# A nanobody against a Patescibacteria peptidase A2 domain

The target was a peptidase A2 domain-containing protein from the Patescibacteria group.

Target sequence: MQHNTYPYFHLQENIYKPWIEVRLGSPLTHKVLPHPVVALIDSGADVCFCSDALASYLGVASTKKNVKKEKFTAANNQIFTAYKINLRLYACGREYICPFFICSELPHETPIILGQKGFFTNHKILFDFPNKLMEIDTL

Starting nanobody, numbered sequentially along the chain: DVQLVESGGGLVQPGGSLRLSCAASESLFEFYPMAWYRQGPGEQRELVAVIASGGLSNYADSVKGRFTISRDNAKNMVYLLMSNLRPEDTAVYYCNRYRDEPWGQGTQVTVSS

Predicted structure:
Amino acid sequence: MQHNTYPYFHLQENIYKPWIEVRLGSPLTHKVLPHPVVALIDSGADVCFCSDALASYLGVASTKKNVKKEKFTAANNQIFTAYKINLRLYACGREYICPFFICSELPHETPIILGQKGFFTNHKILFDFPNKLMEIDTL
Amino acid sequence: DVQLVESGGGLVQPGGSLRLSCAASESLFEFYPMAWYRQGPGEQRELVAVIASGGLSNYADSVKGRFTISRDNAKNMVYLLMSNLRPEDTAVYYCNRYRDEPWGQGTQVTVSS
């Protein structure tokens, strides 16, 4: 069990974002992102998402015949499709295989969303907004 | 491999302005928070400004209201507009990914007298 403390990203006067920096890798291609990338910790997401640009860098993007596409509904009720790929997530002082859904509809500022299945199932998270801190325990 | 090239430094009088540029050759540039750092004579390297991929930014207290960071993700560029320059702003300025080590050559800004 490991405990980490992360500050909120402080942007423009009173904007604080629950972002942490992570790396992704592919156990299939053995590629790893060359630098940490910002991920949104989002308890409102059922699963983890990754942009298709990052998946392409890792050599796992595009239409793979052995990957099942699934439908999702965004907050604005727009339907989109994504497909599941297992990636190696380097986060919170450890690495593990985490299922990600690859889609092209993610904002540039959060190309990775860490959702309930895959991230929250493996971490206990305290959002301490008054102190602008997040505390994350690995389970 | 990412190459970061800073430019736009020079000699300027107190109260003057200068615009620094940073060119990146990385295909994932649009996903990295970017920052400007500086190191003055005999000083430790310090963060000057940071800009998230979507354009939200923050500044060191010493430069708030005088400096503006911006980016152009289509051109892989980061800029630092420096206004009302002071002798204390004299430093080598470095561009890099936020919380990564500066490793370019930097660009010298000298605010004379």

All structures and effects on binding described here were computed, with a model scoring each interface, and none was measured.

## CDR2 and CDR3 at the target's strands

The first mutant was Leu56Asp, in CDR2, where the leucine had packed against the target's Leu11, Gln12 and Ile15. It underperformed the starting design in silico. No reliable pose emerged, so new contacts could not be assigned. In this setting, the leucine's nonpolar contacts may have helped to seat the loop.

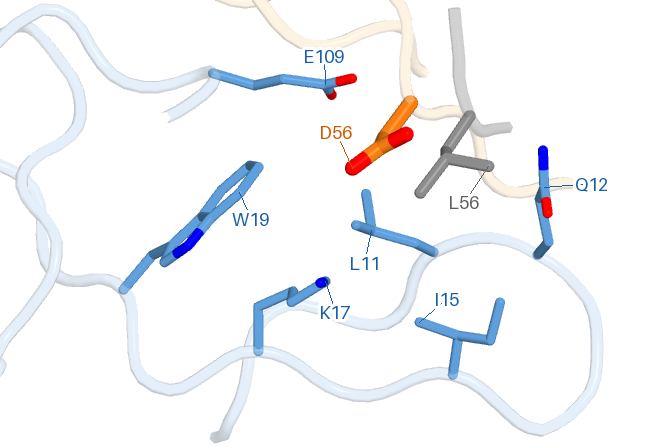
Leu56Asp near target Leu11, Gln12 and Ile15, with the old side chain gray, the new one orange and the target's residues blue. Dashes in these pictures mark polar contacts in a single prediction; the text follows the consensus of the predictions, so the two can differ.

Gly54Glu+Ser57Lys altered two CDR2 residues. Gly54 had grazed the target's Glu109, and Ser57 had shared a backbone-to-backbone hydrogen bond with target Gln12. The pair was inferior by the score, and its placement was uncertain. Repulsion between the new glutamate and Glu109 was conceivable, but neither mutation was tested alone.

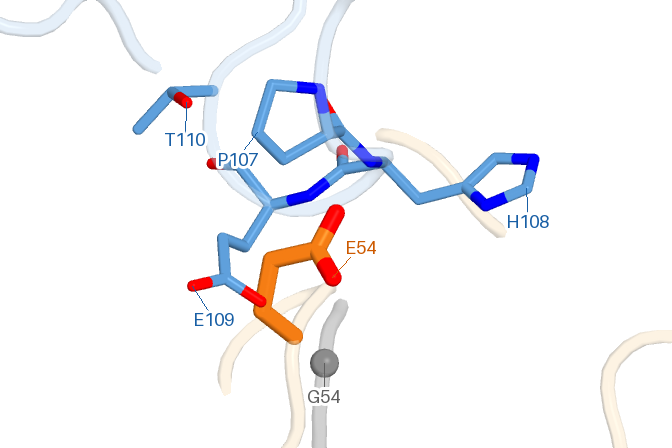
Gly54Glu laid onto the earlier design's pose, beside target His108 and Glu109.

Tyr98Thr+Arg99Met lay in CDR3, where Tyr98 had rested on the target's Phe9 and Arg99 had brushed Phe9 and Glu21. This mutant was expected to hurt binding and could not be docked with confidence. The loss of an aromatic partner for Phe9, or of a positive charge near Glu21, might have been responsible.

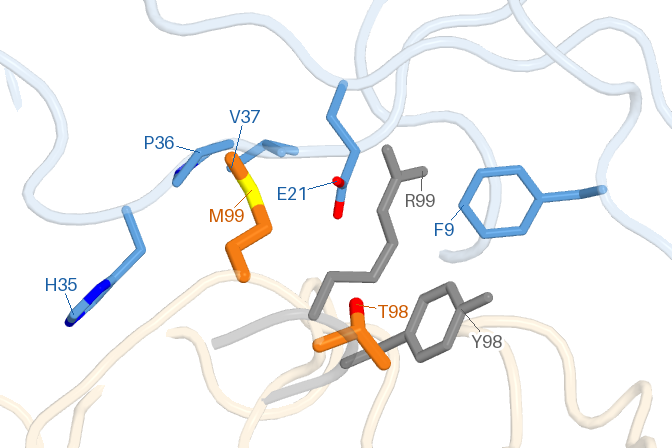
Tyr98Thr+Arg99Met laid onto the earlier design's pose, near target Phe9 and Glu21.

Ser57His changed only the residue whose backbone had bonded to target Gln12. It was predicted to be damaging, again without a dependable pose. Histidine can make the same backbone bond, so the old contact did not explain the result. The ring may have fitted poorly into the loop as it then lay.

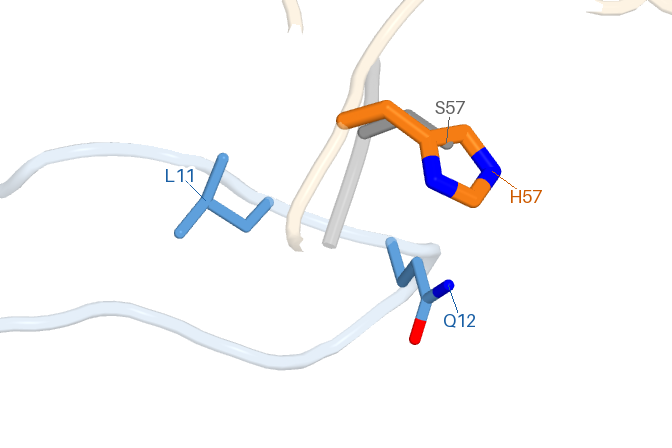
Ser57His laid onto the earlier design's pose, next to target Leu11 and Gln12.

Leu56Trp put a large aromatic residue where leucine had met the target's Leu11, Gln12 and Ile15. It was inferior to the starting design by the score, which left that design as the baseline. The model found no convincing arrangement, and extra nonpolar bulk was apparently no substitute for the leucine's fit.

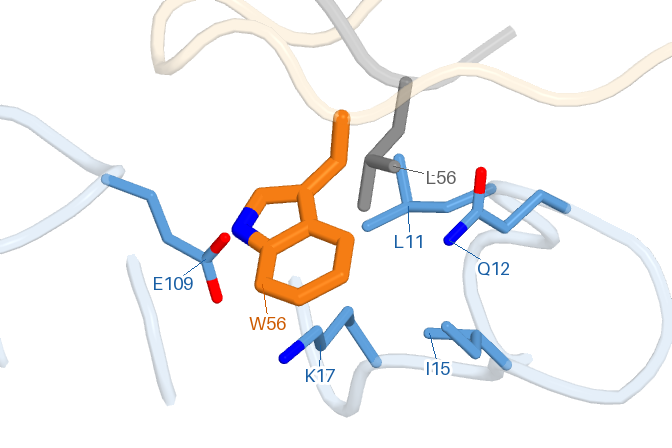
Leu56Trp among target Leu11, Gln12, Ile15, Lys17 and Glu109.

## CDR2 beside the target's Glu109 loop

Ser53Gly removed a CDR2 side chain that had lain against the target's Glu109. This mutant outperformed the baseline in silico and replaced it. Gly53 only skimmed target His108 and Glu109, while the neighboring Ala52 gave up target Leu11 and packed on Glu109. Glycine's small size and backbone freedom probably let CDR2 settle differently against this loop.

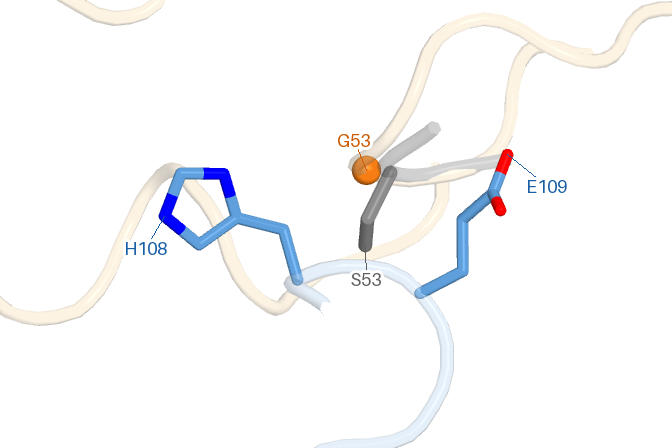
Ser53Gly beside target His108 and Glu109.

Gly54Ala+Ser57Arg was built on that baseline, in which Gly54 had lightly touched target His108 and Glu109 and Ser57 had kept its backbone bond to Gln12. The pair was predicted to be severely damaging. Ala54 packed on Glu109, but Arg57 lost the bond and only grazed target Leu11 and Gln12.

CDR1 shifted too. Its Glu30 and Phe31 left target His108 and its Tyr32 left His35, while new contacts formed with target Leu33, Val37 and Glu21. This suggested that the whole binder had slipped, though either mutation could have caused it.

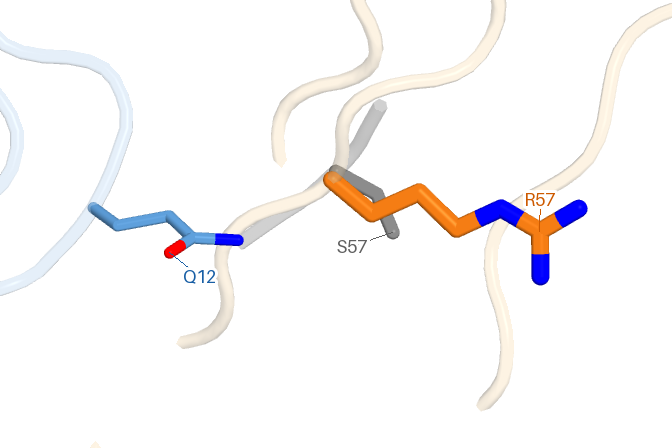
Ser57Arg near target Gln12, with the old binder laid onto the new pose.

## The hydrophobic face around Phe9 and Trp19

In Pro33Phe+Val50Trp, the CDR1 proline had packed on the target's Val38, and the CDR2 valine had scarcely reached Leu11. The mutant was superior by the score and became the baseline, with Gly53 retained. Phe33 contacted target Phe9, Trp19, Val38 and Glu109, and Trp50 packed on Leu11.

The two rings probably covered nonpolar surface that the smaller residues had left open, although their contributions could not be separated. The predicted gain came despite some losses in CDR2: Ala52 parted from target Trp19, Leu56 parted from Gln12, and Gly55 lost a backbone hydrogen bond to Glu109.

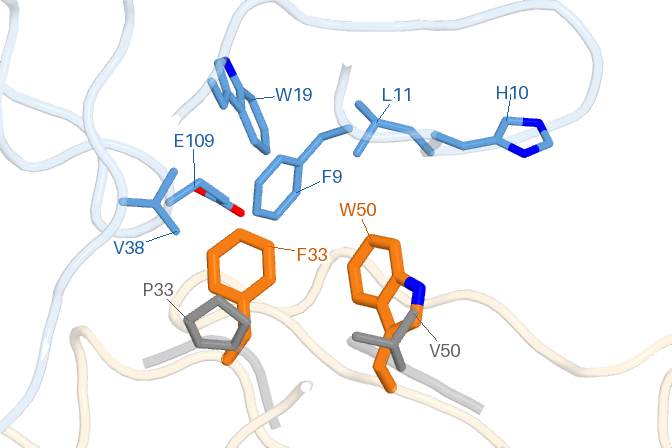
Pro33Phe+Val50Trp with target Phe9, Leu11, Trp19, Val38 and Glu109.

## CDR1 at the target's helix, and flanking contacts

Ser27Leu enlarged a CDR1 residue that had rested against Tyr57 in the target's helix. It was predicted to be tolerated, with no real gain, and was not kept. Leu27 met the same tyrosine, while the binder's Leu56 moved from target Leu11 to Glu109. The larger side chain found no additional partner, which may explain the neutral result.

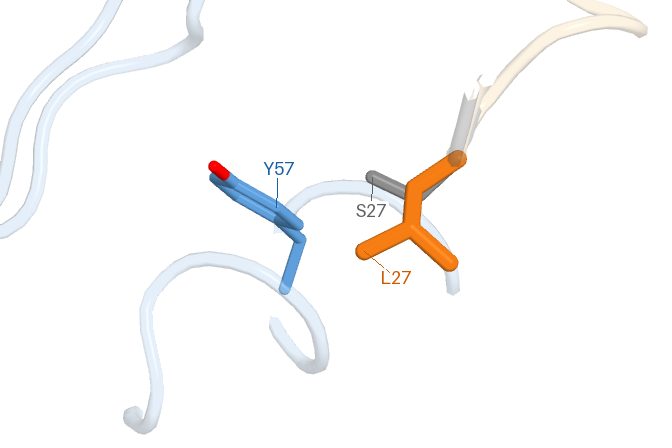
Ser27Leu against target Tyr57.

Phe31Tyr+Gly55Ser spanned CDR1 and CDR2. Phe31 had sat among the target's helical Ala53 and Leu54 and its loop residues His108 and Pro111, whereas Gly55 had just reached Glu109. The mutant was level with the baseline by the score and was set aside. Tyr31 kept the same partners, and Ser55 remained marginal. Elsewhere, the binder's Ser57 regained its backbone bond to target Gln12 and Gly54 lost one to Glu109, so small gains and losses may have canceled.

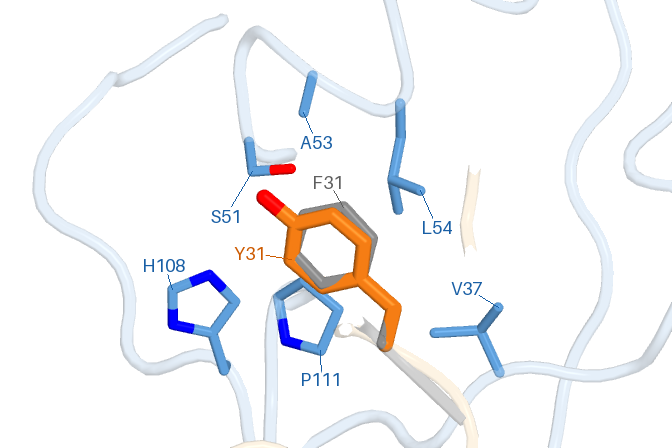
Phe31Tyr among target Ala53, Leu54, His108 and Pro111.

Asn58Asp+Arg99Tyr changed a CDR2 residue that had hydrogen-bonded to the backbone of target Leu11, and a CDR3 residue that had packed on Phe9. It underperformed by a wide margin in silico. Asp58 made only glancing contact with Leu11 and Gln12, and Tyr99 had no stable partner. Unlike asparagine, a charged aspartate side chain cannot donate a hydrogen bond to a backbone carbonyl. That may have mattered, but so may the lost Arg99 contact.

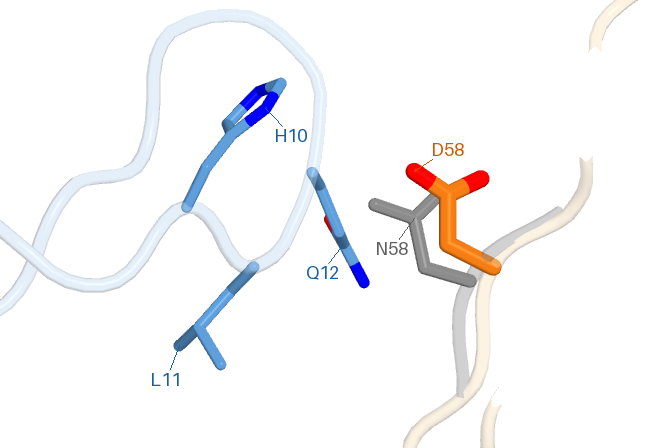
Asn58Asp beside target His10, Leu11 and Gln12.

Phe31Asn exchanged the ring between target Ala53, Leu54, His108 and Pro111 for a short polar amide. It was expected to hurt binding greatly. Asn31 held on to Leu54 and Pro111 but no longer packed on Ala53 or His108, and the binder's Leu56 lost target Leu11. The amide was probably too small and polar to bridge the helix and the loop.

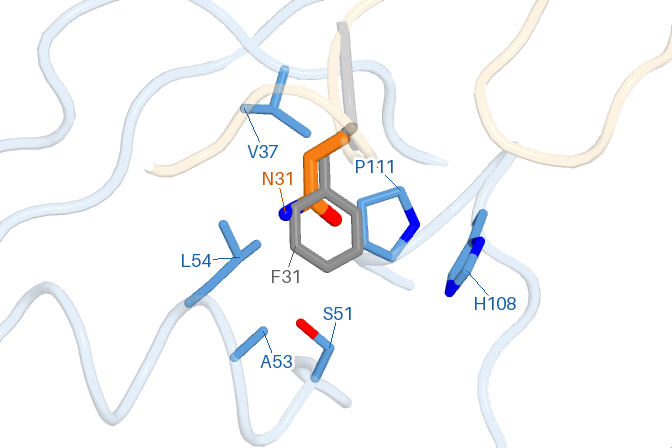
Phe31Asn with target Ala53, Leu54, His108 and Pro111.

Leu28Tyr replaced a CDR1 leucine that had packed on the target's Leu54 and Tyr57. By the score it was far inferior. Tyr28 retained only Tyr57, while the binder's Ser27 lost that tyrosine and Glu30 lost target His108. The long, flat ring apparently could not nestle against the helix as the branched leucine had, and disturbed its neighbors.

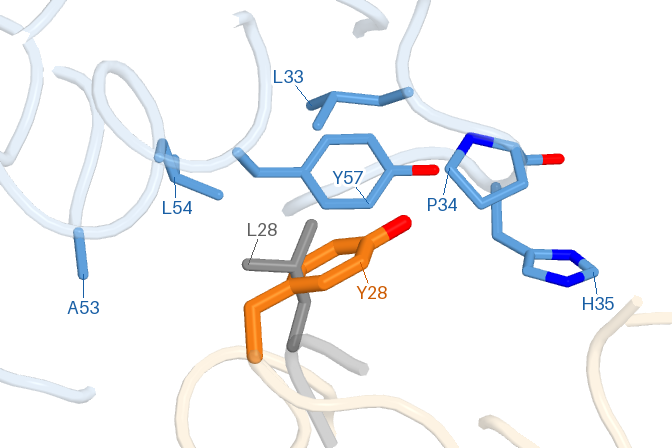
Leu28Tyr near target Leu54 and Tyr57.

Phe31Tyr was then made alone, adding a hydroxyl to the ring that had contacted target Ala53, Leu54, His108 and Pro111. It was predicted to be neutral, and the baseline kept phenylalanine. Tyr31 packed on all of these except Leu54. Set beside the asparagine mutant, this suggested that the position needed a ring's bulk and could accept a polar tip.

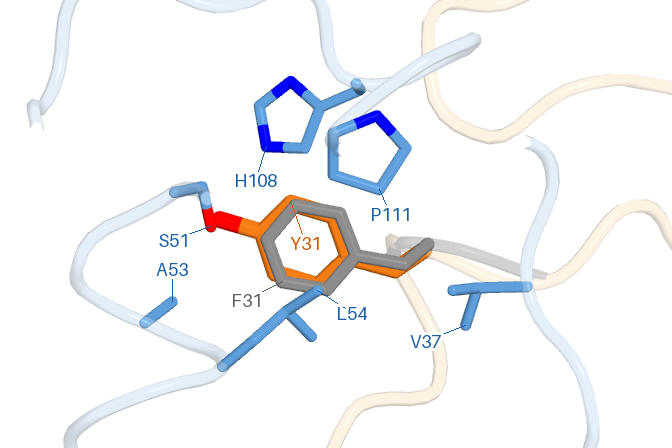
Phe31Tyr with target Val37, Ser51, Ala53, Leu54, His108 and Pro111.

## Contacts at the target's His35 and Gln12

Tyr32Ser+Arg97Leu altered two partners of the target's His35. Tyr32 in CDR1 had packed on His35 and Val37, and Arg97 in CDR3 had both packed on His35 and hydrogen-bonded to it. The pair underperformed in silico. Both replacements made only faint contact with the histidine, and the binder's Gly54 lost its backbone bond to target Glu109. The binder's Leu28 gained packing on target Pro34 and a backbone bond to His35, which apparently did not make up for the losses.

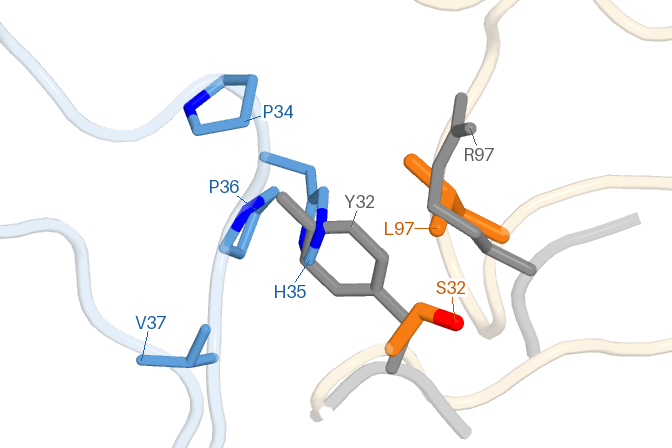
Tyr32Ser+Arg97Leu near target Pro34, His35, Pro36 and Val37.

Leu56Asp+Ser57His combined two earlier CDR2 mutations on the baseline carrying Phe33, Trp50 and Gly53. Here Leu56 had packed only on target Leu11, and Ser57 had lacked any lasting contact. The pair was predicted to be advantageous and was adopted. His57 packed on target Gln12 and formed both a backbone-to-backbone bond and another hydrogen bond with it. Asp56 packed on Leu11 and Glu109 and made a backbone hydrogen bond to Glu109, despite their like charges. The binder's Ser27 lost touch with target Tyr57.

Each mutation had been expected to hurt when made alone in the starting design. With Trp50 now covering Leu11, the leucine may have become dispensable, freeing the loop to engage Gln12. The two mutations may also have depended on each other, and these mutants could not distinguish the explanations.

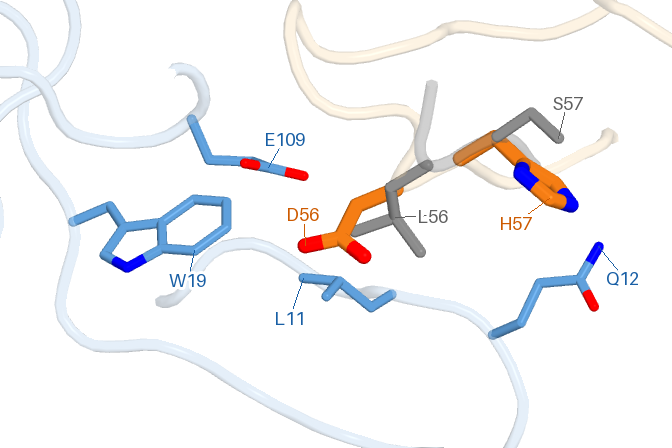
Leu56Asp+Ser57His with target Leu11, Gln12, Trp19 and Glu109.

## The interface as a whole

The best design carried Pro33Phe+Val50Trp+Ser53Gly+Leu56Asp+Ser57His. It far outperformed the starting nanobody in silico, although its modelled interface was only moderately confident.

Its sequence was: DVQLVESGGGLVQPGGSLRLSCAASESLFEFYFMAWYRQGPGEQRELVAWIAGGGDHNYADSVKGRFTISRDNAKNMVYLLMSNLRPEDTAVYYCNRYRDEPWGQGTQVTVSS

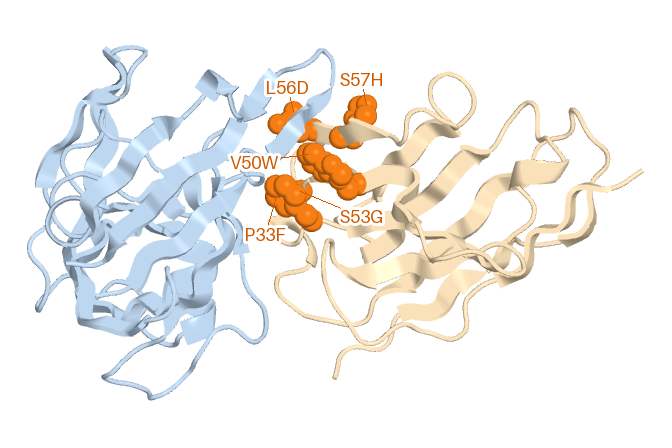
The whole final complex, with the target pale blue, the binder pale orange and the side chains that differ from the start as orange spheres.

The predictions favored a nonpolar core, with leucine at binder position 28 against the target's helix and phenylalanine or tyrosine at 31 between that helix and the His108 loop. They also favored aromatic residues at 33 and 50, tested only together, over the target's Phe9, Leu11, Trp19 and Val38.

Around this core, they favored glycine at binder position 53 and, in the remodelled binder, Asp56 with His57 to engage target Glu109 and Gln12. Paired mutants also supported keeping the binder's Tyr32 and Arg97 at target His35, its hydrogen-bonding Asn58 along the His10–Gln12 strand, and its Tyr98 and Arg99 near Phe9.

The clearest things to avoid were a small polar residue at binder position 31 and tyrosine at 28. Tryptophan at 56 was disfavored in the starting design, and replacing Gly54 while placing a long basic residue at 57 was disfavored in both forms tried. Preferences at 56 and 57 depended on the surrounding residues, so a mutation rejected there could merit another test once its neighbors had changed.